Q: How can a small helical binder cover a site that mixes oily leucines and aromatic rings with charged side chains, which are costly to bury unpaired? The target is an ArsR family transcriptional regulator from Litoreibacter.

Target sequence: MKTFDDSTLTLVQAASAYAALGSEQRLSLLRTLTRAGDKGMNIGALGEATGLSGANLTHHLKILAHAGLIKQTRQGRSTICAMADYATFKRLNDFLLAECCADLEGHEHG

Starting minibinder: SPEKEEFLDFKRIHGQLAKRLKAMIAAYAADGSPEAAKAYEDTRGALIAFDFLFEMIRLHYIRENQ

In silico complex, binder last:
Amino acid sequence: MKTFDDSTLTLVQAASAYAALGSEQRLSLLRTLTRAGDKGMNIGALGEATGLSGANLTHHLKILAHAGLIKQTRQGRSTICAMADYATFKRLNDFLLAECCADLEGHEHG
Amino acid sequence: SPEKEEFLDFKRIHGQLAKRLKAMIAAYAADGSPEAAKAYEDTRGALIAFDFLFEMIRLHYIRENQ
């Protein structure tokens, strides 16, 4: 099914996103980026805020970026990380509810 | 408002599904088989992810509605 941003949300893409979300370290990064808002944070500042560093930090950021959960942009020598748009997270939530609500729907509620 | 009704539906459904996932996690933990151990980890990961997604929706609702 076509999504509200530029990507099609398939079962494979949804599974990848949920796997990326199932990590305390990656959730710490995402919560920090949520607080940063649309401006985002450079990788160094993000590492300082979360206690993650080096290859481990960049590894987790790559997983999040690949799953479409963060955006990375270059600003000079820095890479700025920011949360994906709200529509991305809403689409993932809606995907799960559509799969699960088929089983919960025996009532008038959707 | 339509946005409020949609959010309340998500909140209710989130509560129902989270309760189911927690029950599944408990059942898999009690089972102890290798298959149950994998299902336990996957279901825990799903609950963690689902709670986070709901929090994003909640934060968006708060922003849009003060």

A: It has to match both shape and charge, and each design is judged against the parent sequence, the best one so far. However believable they seem, all structures and outcomes here are computed, and none is measured.

Q: What does Leu53Phe + Leu59Ala do to the binder?

A: It is far inferior by the score. Binder Leu53, on helix 2, sits among target Tyr18, Leu21, Phe89, Leu92 and Asn93, while binder Leu59 has no consistent partner. The new complex cannot be modelled reliably. A rigid ring may crowd that pocket, though neither change is isolated.

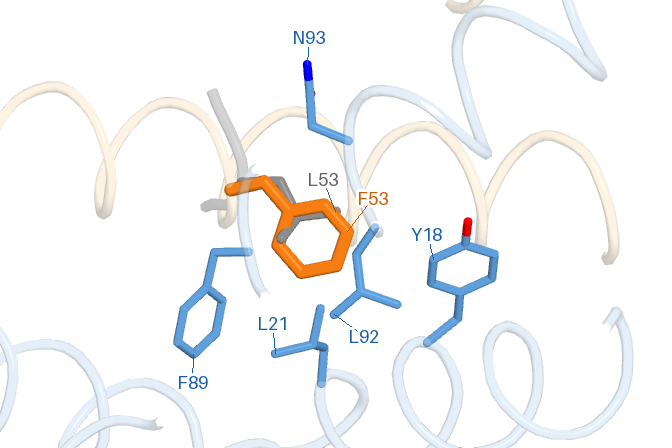
Leu53Phe is shown with the old side chain gray, the new one orange, and target Tyr18, Leu21, Phe89, Leu92 and Asn93 blue. Each close-up shows one of several predicted models, with close polar atoms joined by dashes; the text follows the consensus of the predictions, so the two can differ.

Q: And Ile62Glu?

A: The score is essentially level, so the parent sequence stays. Neither side chain, late in helix 2, keeps contact with the target. A salt bridge appears between binder Glu55 and target Arg31, without evident benefit.

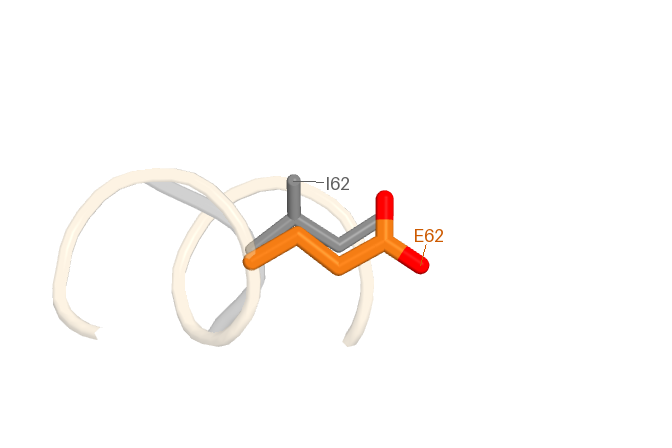
Ile62Glu has no target residue near enough to draw.

Q: What about Leu53Ser + Arg63Glu?

A: By the score, this design is far inferior, and its placement is uncertain. Binder Arg63 only grazes target Thr34, so the likelier cause is putting small, polar serine into the largely hydrophobic pocket that leucine fills.

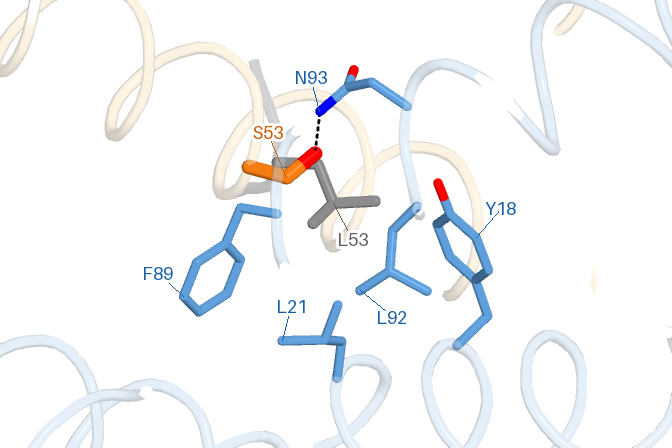
Leu53Ser is shown among target Tyr18, Leu21, Phe89, Leu92 and Asn93.

Q: How does Arg12Ser + Ala49Phe fare?

A: It comes out far inferior by the score, with no dependable binding geometry. Binder Arg12, on helix 1, merely brushes target His109, whereas binder Ala49, on helix 2, rests against target Tyr18 and Leu21. Space that suits a methyl group may not admit a ring.

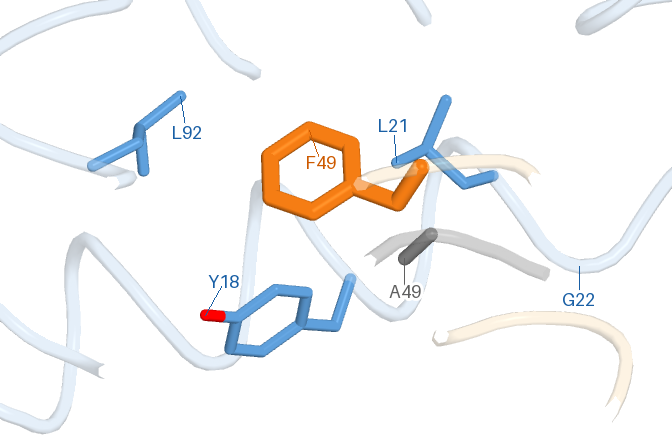
Ala49Phe appears beside target Tyr18, Leu21, Gly22 and Leu92.

Q: What follows from Gln16Val + Leu59Gln?

A: The score hardly moves, and neither change is kept. Binder position 16 loses a faint touch on target Leu104, and binder position 59 still lacks a regular partner. Packing of binder Leu17 and Ile48 against target Leu96 and Leu27, respectively, also lapses at no apparent cost.

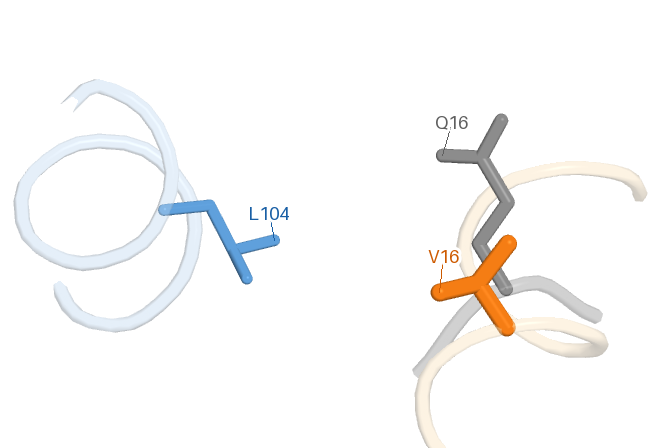
Gln16Val is drawn with target Leu104.

Q: And Phe10Ser + Leu53Ser?

A: That pair is inferior by the score. Binder Phe10, on helix 1, lies against target Lys90 and Leu97, so the design removes two hydrophobic interface side chains together. No trustworthy arrangement emerges, but emptying the pocket around binder position 53 is again a plausible cause.

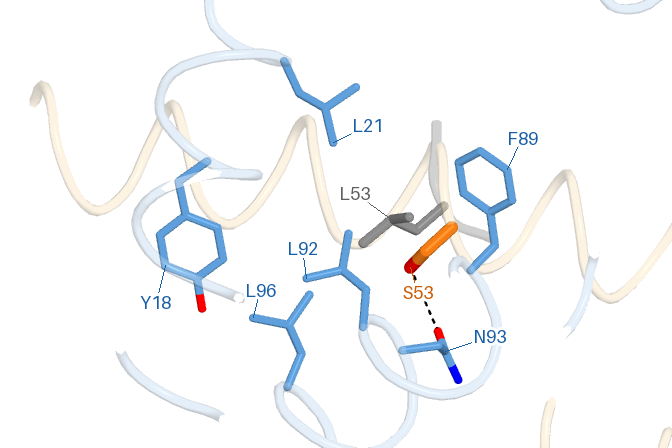
Leu53Ser is shown with target Tyr18, Leu21, Phe89, Leu92, Asn93 and Leu96.

Q: What does Phe10Lys do?

A: It is superior by the score and becomes the parent sequence. The ring's packing gives way to a salt bridge with target Asp94. That pairing seems to outweigh both the nearby like charge of target Lys90 and the lost contact between binder Leu17 and target Leu96.

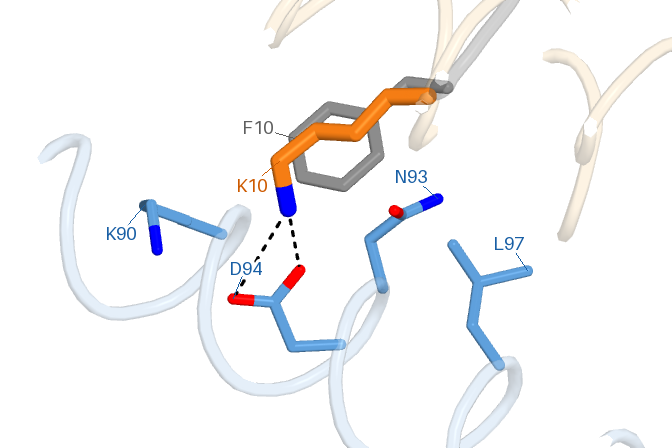
Phe10Lys appears with target Lys90, Asn93, Asp94 and Leu97.

Q: How about Met56Trp + His60Leu?

A: The result is far inferior by the score. On binder helix 2, Met56 meets target Phe89 and His60 meets target Tyr86. The replacements cannot be placed with confidence. Tryptophan may be too bulky, although losing histidine could also matter.

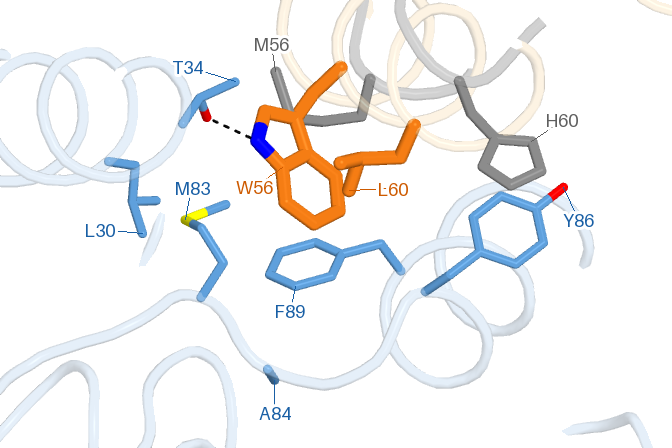
Met56Trp + His60Leu is shown near target Leu30, Thr34, Met83, Tyr86 and Phe89.

Q: And Ile57Met?

A: This change is inferior by the score. Isoleucine, on helix 2, touches target Tyr86 and Asn93, but methionine retains only Asn93, and binder Met56 loses target Phe89. The branched side chain probably supports this patch better than a flexible one.

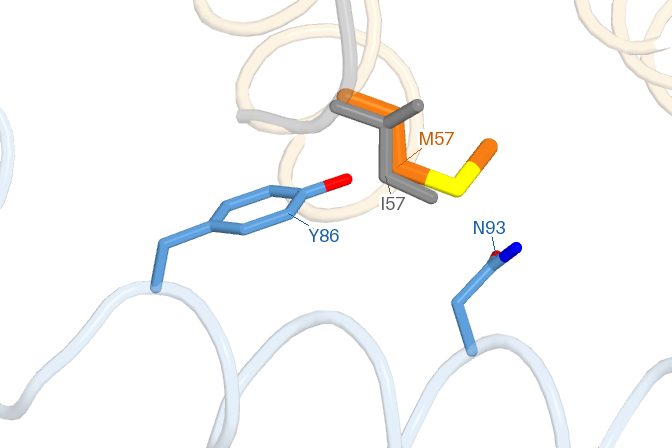
Ile57Met is drawn beside target Tyr86 and Asn93.

Q: What happens with Ile13Lys?

A: By the score it is superior, and it joins Lys10 in the parent sequence. This helix 1 position keeps its packing against target Leu97 and adds a salt bridge to target Glu105. Lysine apparently serves twice, offering a hydrocarbon stem to the leucine and a charged tip to the acid.

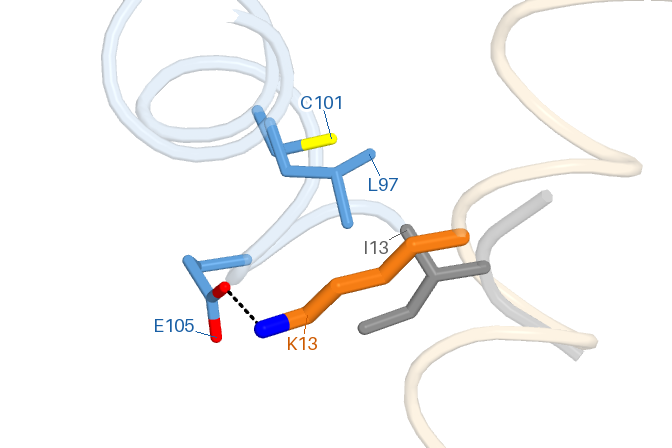
Ile13Lys appears with target Leu97, Cys101 and Glu105.

Q: And Lys13His + Phe52Arg?

A: That design is far inferior by the score, and no reliable complex results. Binder Phe52, on helix 2, nestles among target Leu21, Leu27, Leu30, Arg31 and Phe89. Arginine would bring charge into an oily pocket beside another arginine, while histidine may forfeit the bridge to target Glu105.

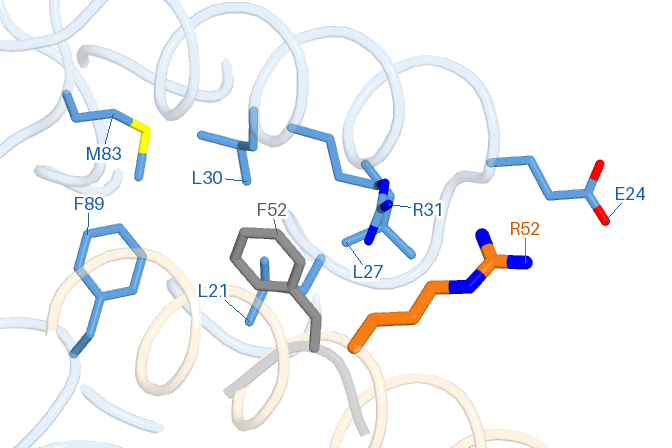
Phe52Arg is shown among target Leu21, Leu27, Leu30, Arg31 and Phe89.

Q: Where does Leu17Phe + His60Glu stand?

A: It ranks as inferior by the score. Binder positions 17 and 60 still meet target Cys100 and Tyr86, respectively, but binder Lys13 loses its packing against target Leu97. That loss may contribute, though the contacts do not show which change is responsible.

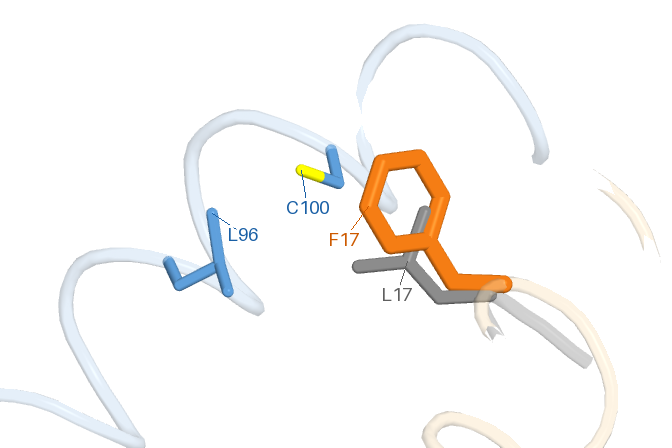
Leu17Phe is drawn with target Leu96 and Cys100.

Q: What about Phe52Val + Ile57Val?

A: Together they are far inferior by the score, leaving the binder's position unresolved. Both stay hydrophobic but shrink. Valine may underfill the phenylalanine's pocket, or fall short of target Tyr86, Lys90 and Asn93, which binder Ile57 reaches.

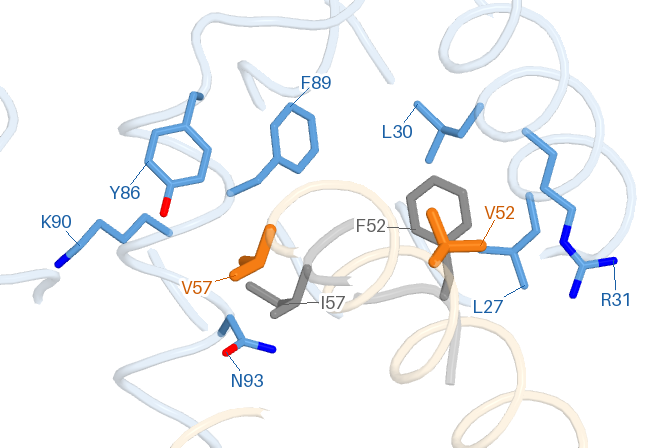
Phe52Val + Ile57Val appears with target Leu27, Leu30, Arg31, Tyr86, Phe89, Lys90 and Asn93.

Q: And Arg20Glu + Phe52Glu?

A: The score marks it as far inferior, with no credible placement. Binder Arg20, on helix 1, leans on target Leu104, and altering it may matter. Still, burying a carboxylate in place of binder Phe52 looks costlier, and every design replacing that ring fares badly.

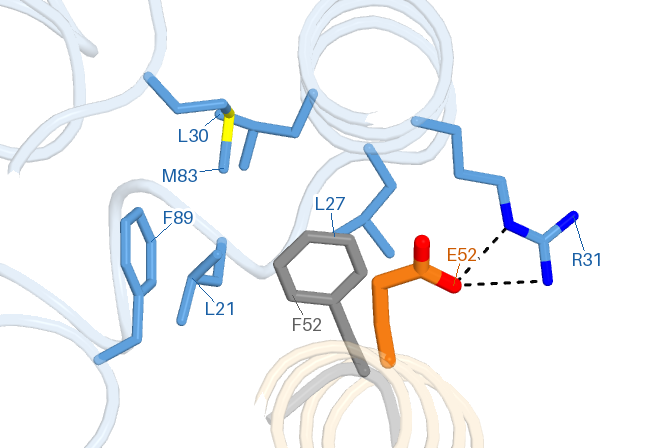
Phe52Glu is shown among target Leu21, Leu27, Leu30, Arg31, Met83 and Phe89.

Q: What comes of Ile48Leu + Leu59Tyr?

A: This design is superior by the score, and both helix 2 changes carry forward. Binder Leu48 keeps target Leu27 and adds target Gly22 and Glu24. Binder Tyr59 settles against target Thr34, which leucine only skims. Either gain in packing could explain the result.

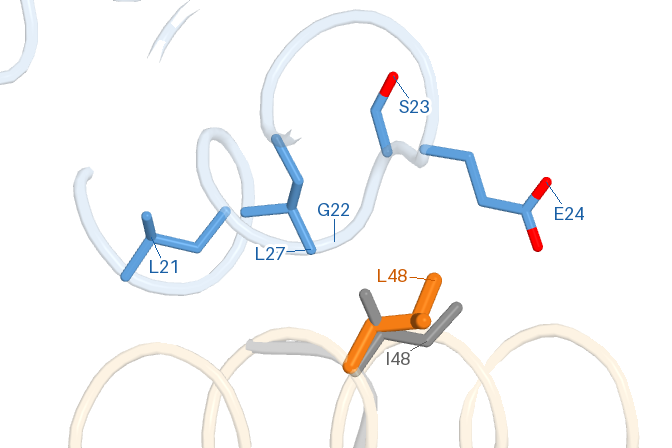
Ile48Leu appears beside target Leu21, Gly22, Ser23, Glu24 and Leu27.

Q: And Leu48Pro?

A: Proline is inferior by the score. It loses target Gly22 and Glu24 and scarcely reaches target Leu27, while the salt bridge from binder Arg44 to target Glu24 disappears. Lacking a backbone hydrogen bond donor, proline may also distort the helix.

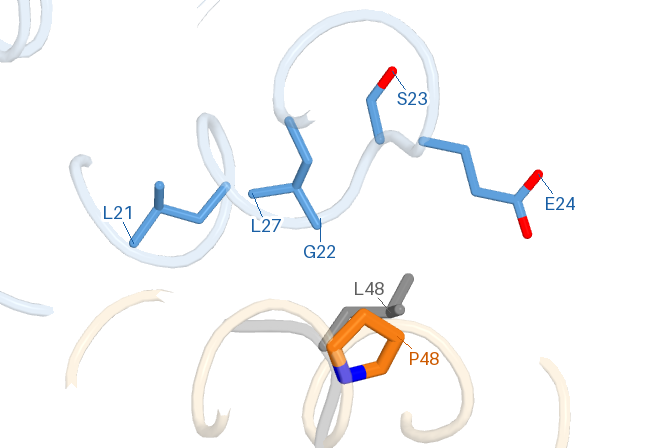
Leu48Pro is drawn with target Leu21, Gly22, Ser23, Glu24 and Leu27.

Q: How does Met56Phe + His60Trp compare?

A: It is inferior by the score. Binder Phe56 extends beyond target Phe89 to Thr34, Met83 and Tyr86, and binder Trp60 keeps target Tyr86. Elsewhere, binder Leu17 and Glu55 gain packing, while binder Lys10 and Ile57 lose target Leu97 and Lys90, respectively. The larger rings may shift the helices, but the contacts give no clear explanation.

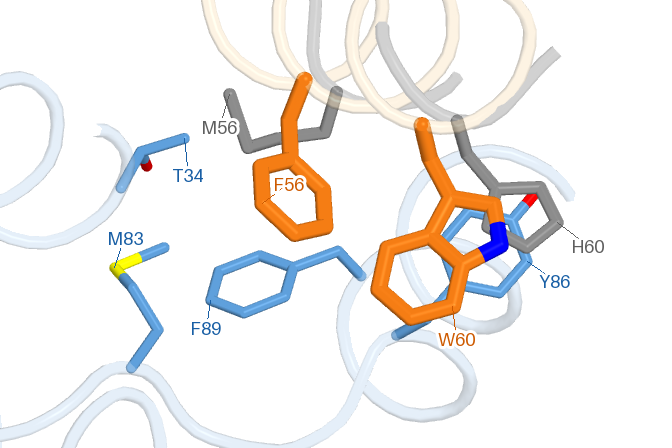
Met56Phe + His60Trp is shown near target Thr34, Met83, Tyr86 and Phe89.

Q: And Arg20Met + Phe50Ala?

A: The pair is superior by the score and is retained. Binder Met20 keeps the contact with target Leu104. On helix 2, binder Phe50 lies against target Leu96 and Leu97, whereas alanine just brushes Leu96. Meanwhile binder Leu17 gains target Leu96, and binder Glu55 gains target Arg31. Removing the ring might let the helices settle, but neither change can be credited alone.

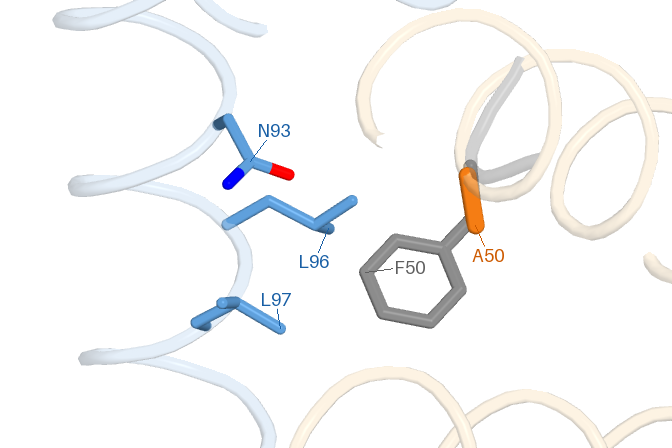
Phe50Ala appears with target Asn93, Leu96 and Leu97.

Q: Which design is best overall?

A: The one carrying Phe10Lys + Ile13Lys + Arg20Met + Ile48Leu + Phe50Ala + Leu59Tyr. It is far superior to the start by the score, and its interface is predicted with confidence.

Final sequence: SPEKEEFLDKKRKHGQLAKMLKAMIAAYAADGSPEAAKAYEDTRGALLAADFLFEMIRYHYIRENQ

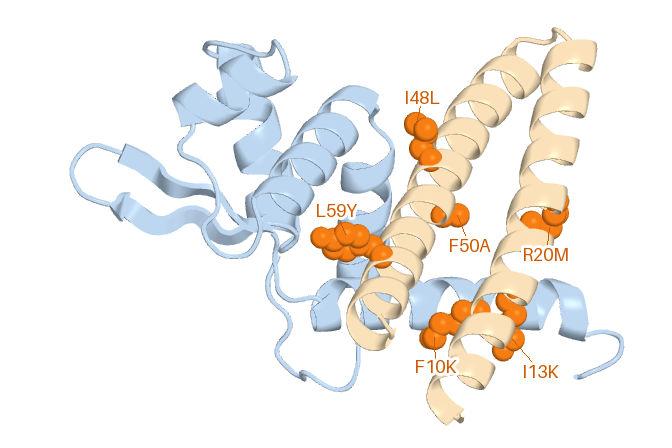
The whole complex shows the target in pale blue and the binder in pale orange, with side chains differing from the start as orange spheres.

Q: So what does this target want from a binder?

A: The predictions favor a closely fitted hydrophobic center on binder helix 2: aromatic Phe52, aliphatic Leu53, small Ala49 and branched Ile57. Binder Met56 and His60 are preferred over the replacement pairs tried, and Leu48 with Tyr59 extends the packing at either end.

On helix 1, they favor lysines at binder positions 10 and 13, near the target's acids. In the final model both touch target Leu97 and Lys10 pairs with target Asp94, although the bridge from Lys13 to target Glu105 is absent. Binder Leu17 and Met20 add nonpolar contacts, with Met20 favored in combination with a small Ala50. Binder Glu6, Arg44 and Glu55 pair with target Lys90, Glu24 and Arg31, respectively.

The predictions disfavor proline at binder position 48 and methionine at 57. On the less certain evidence of paired changes, they also disfavor charge or a small side chain at 52, serine or phenylalanine at 53, and large rings at 49 or 56.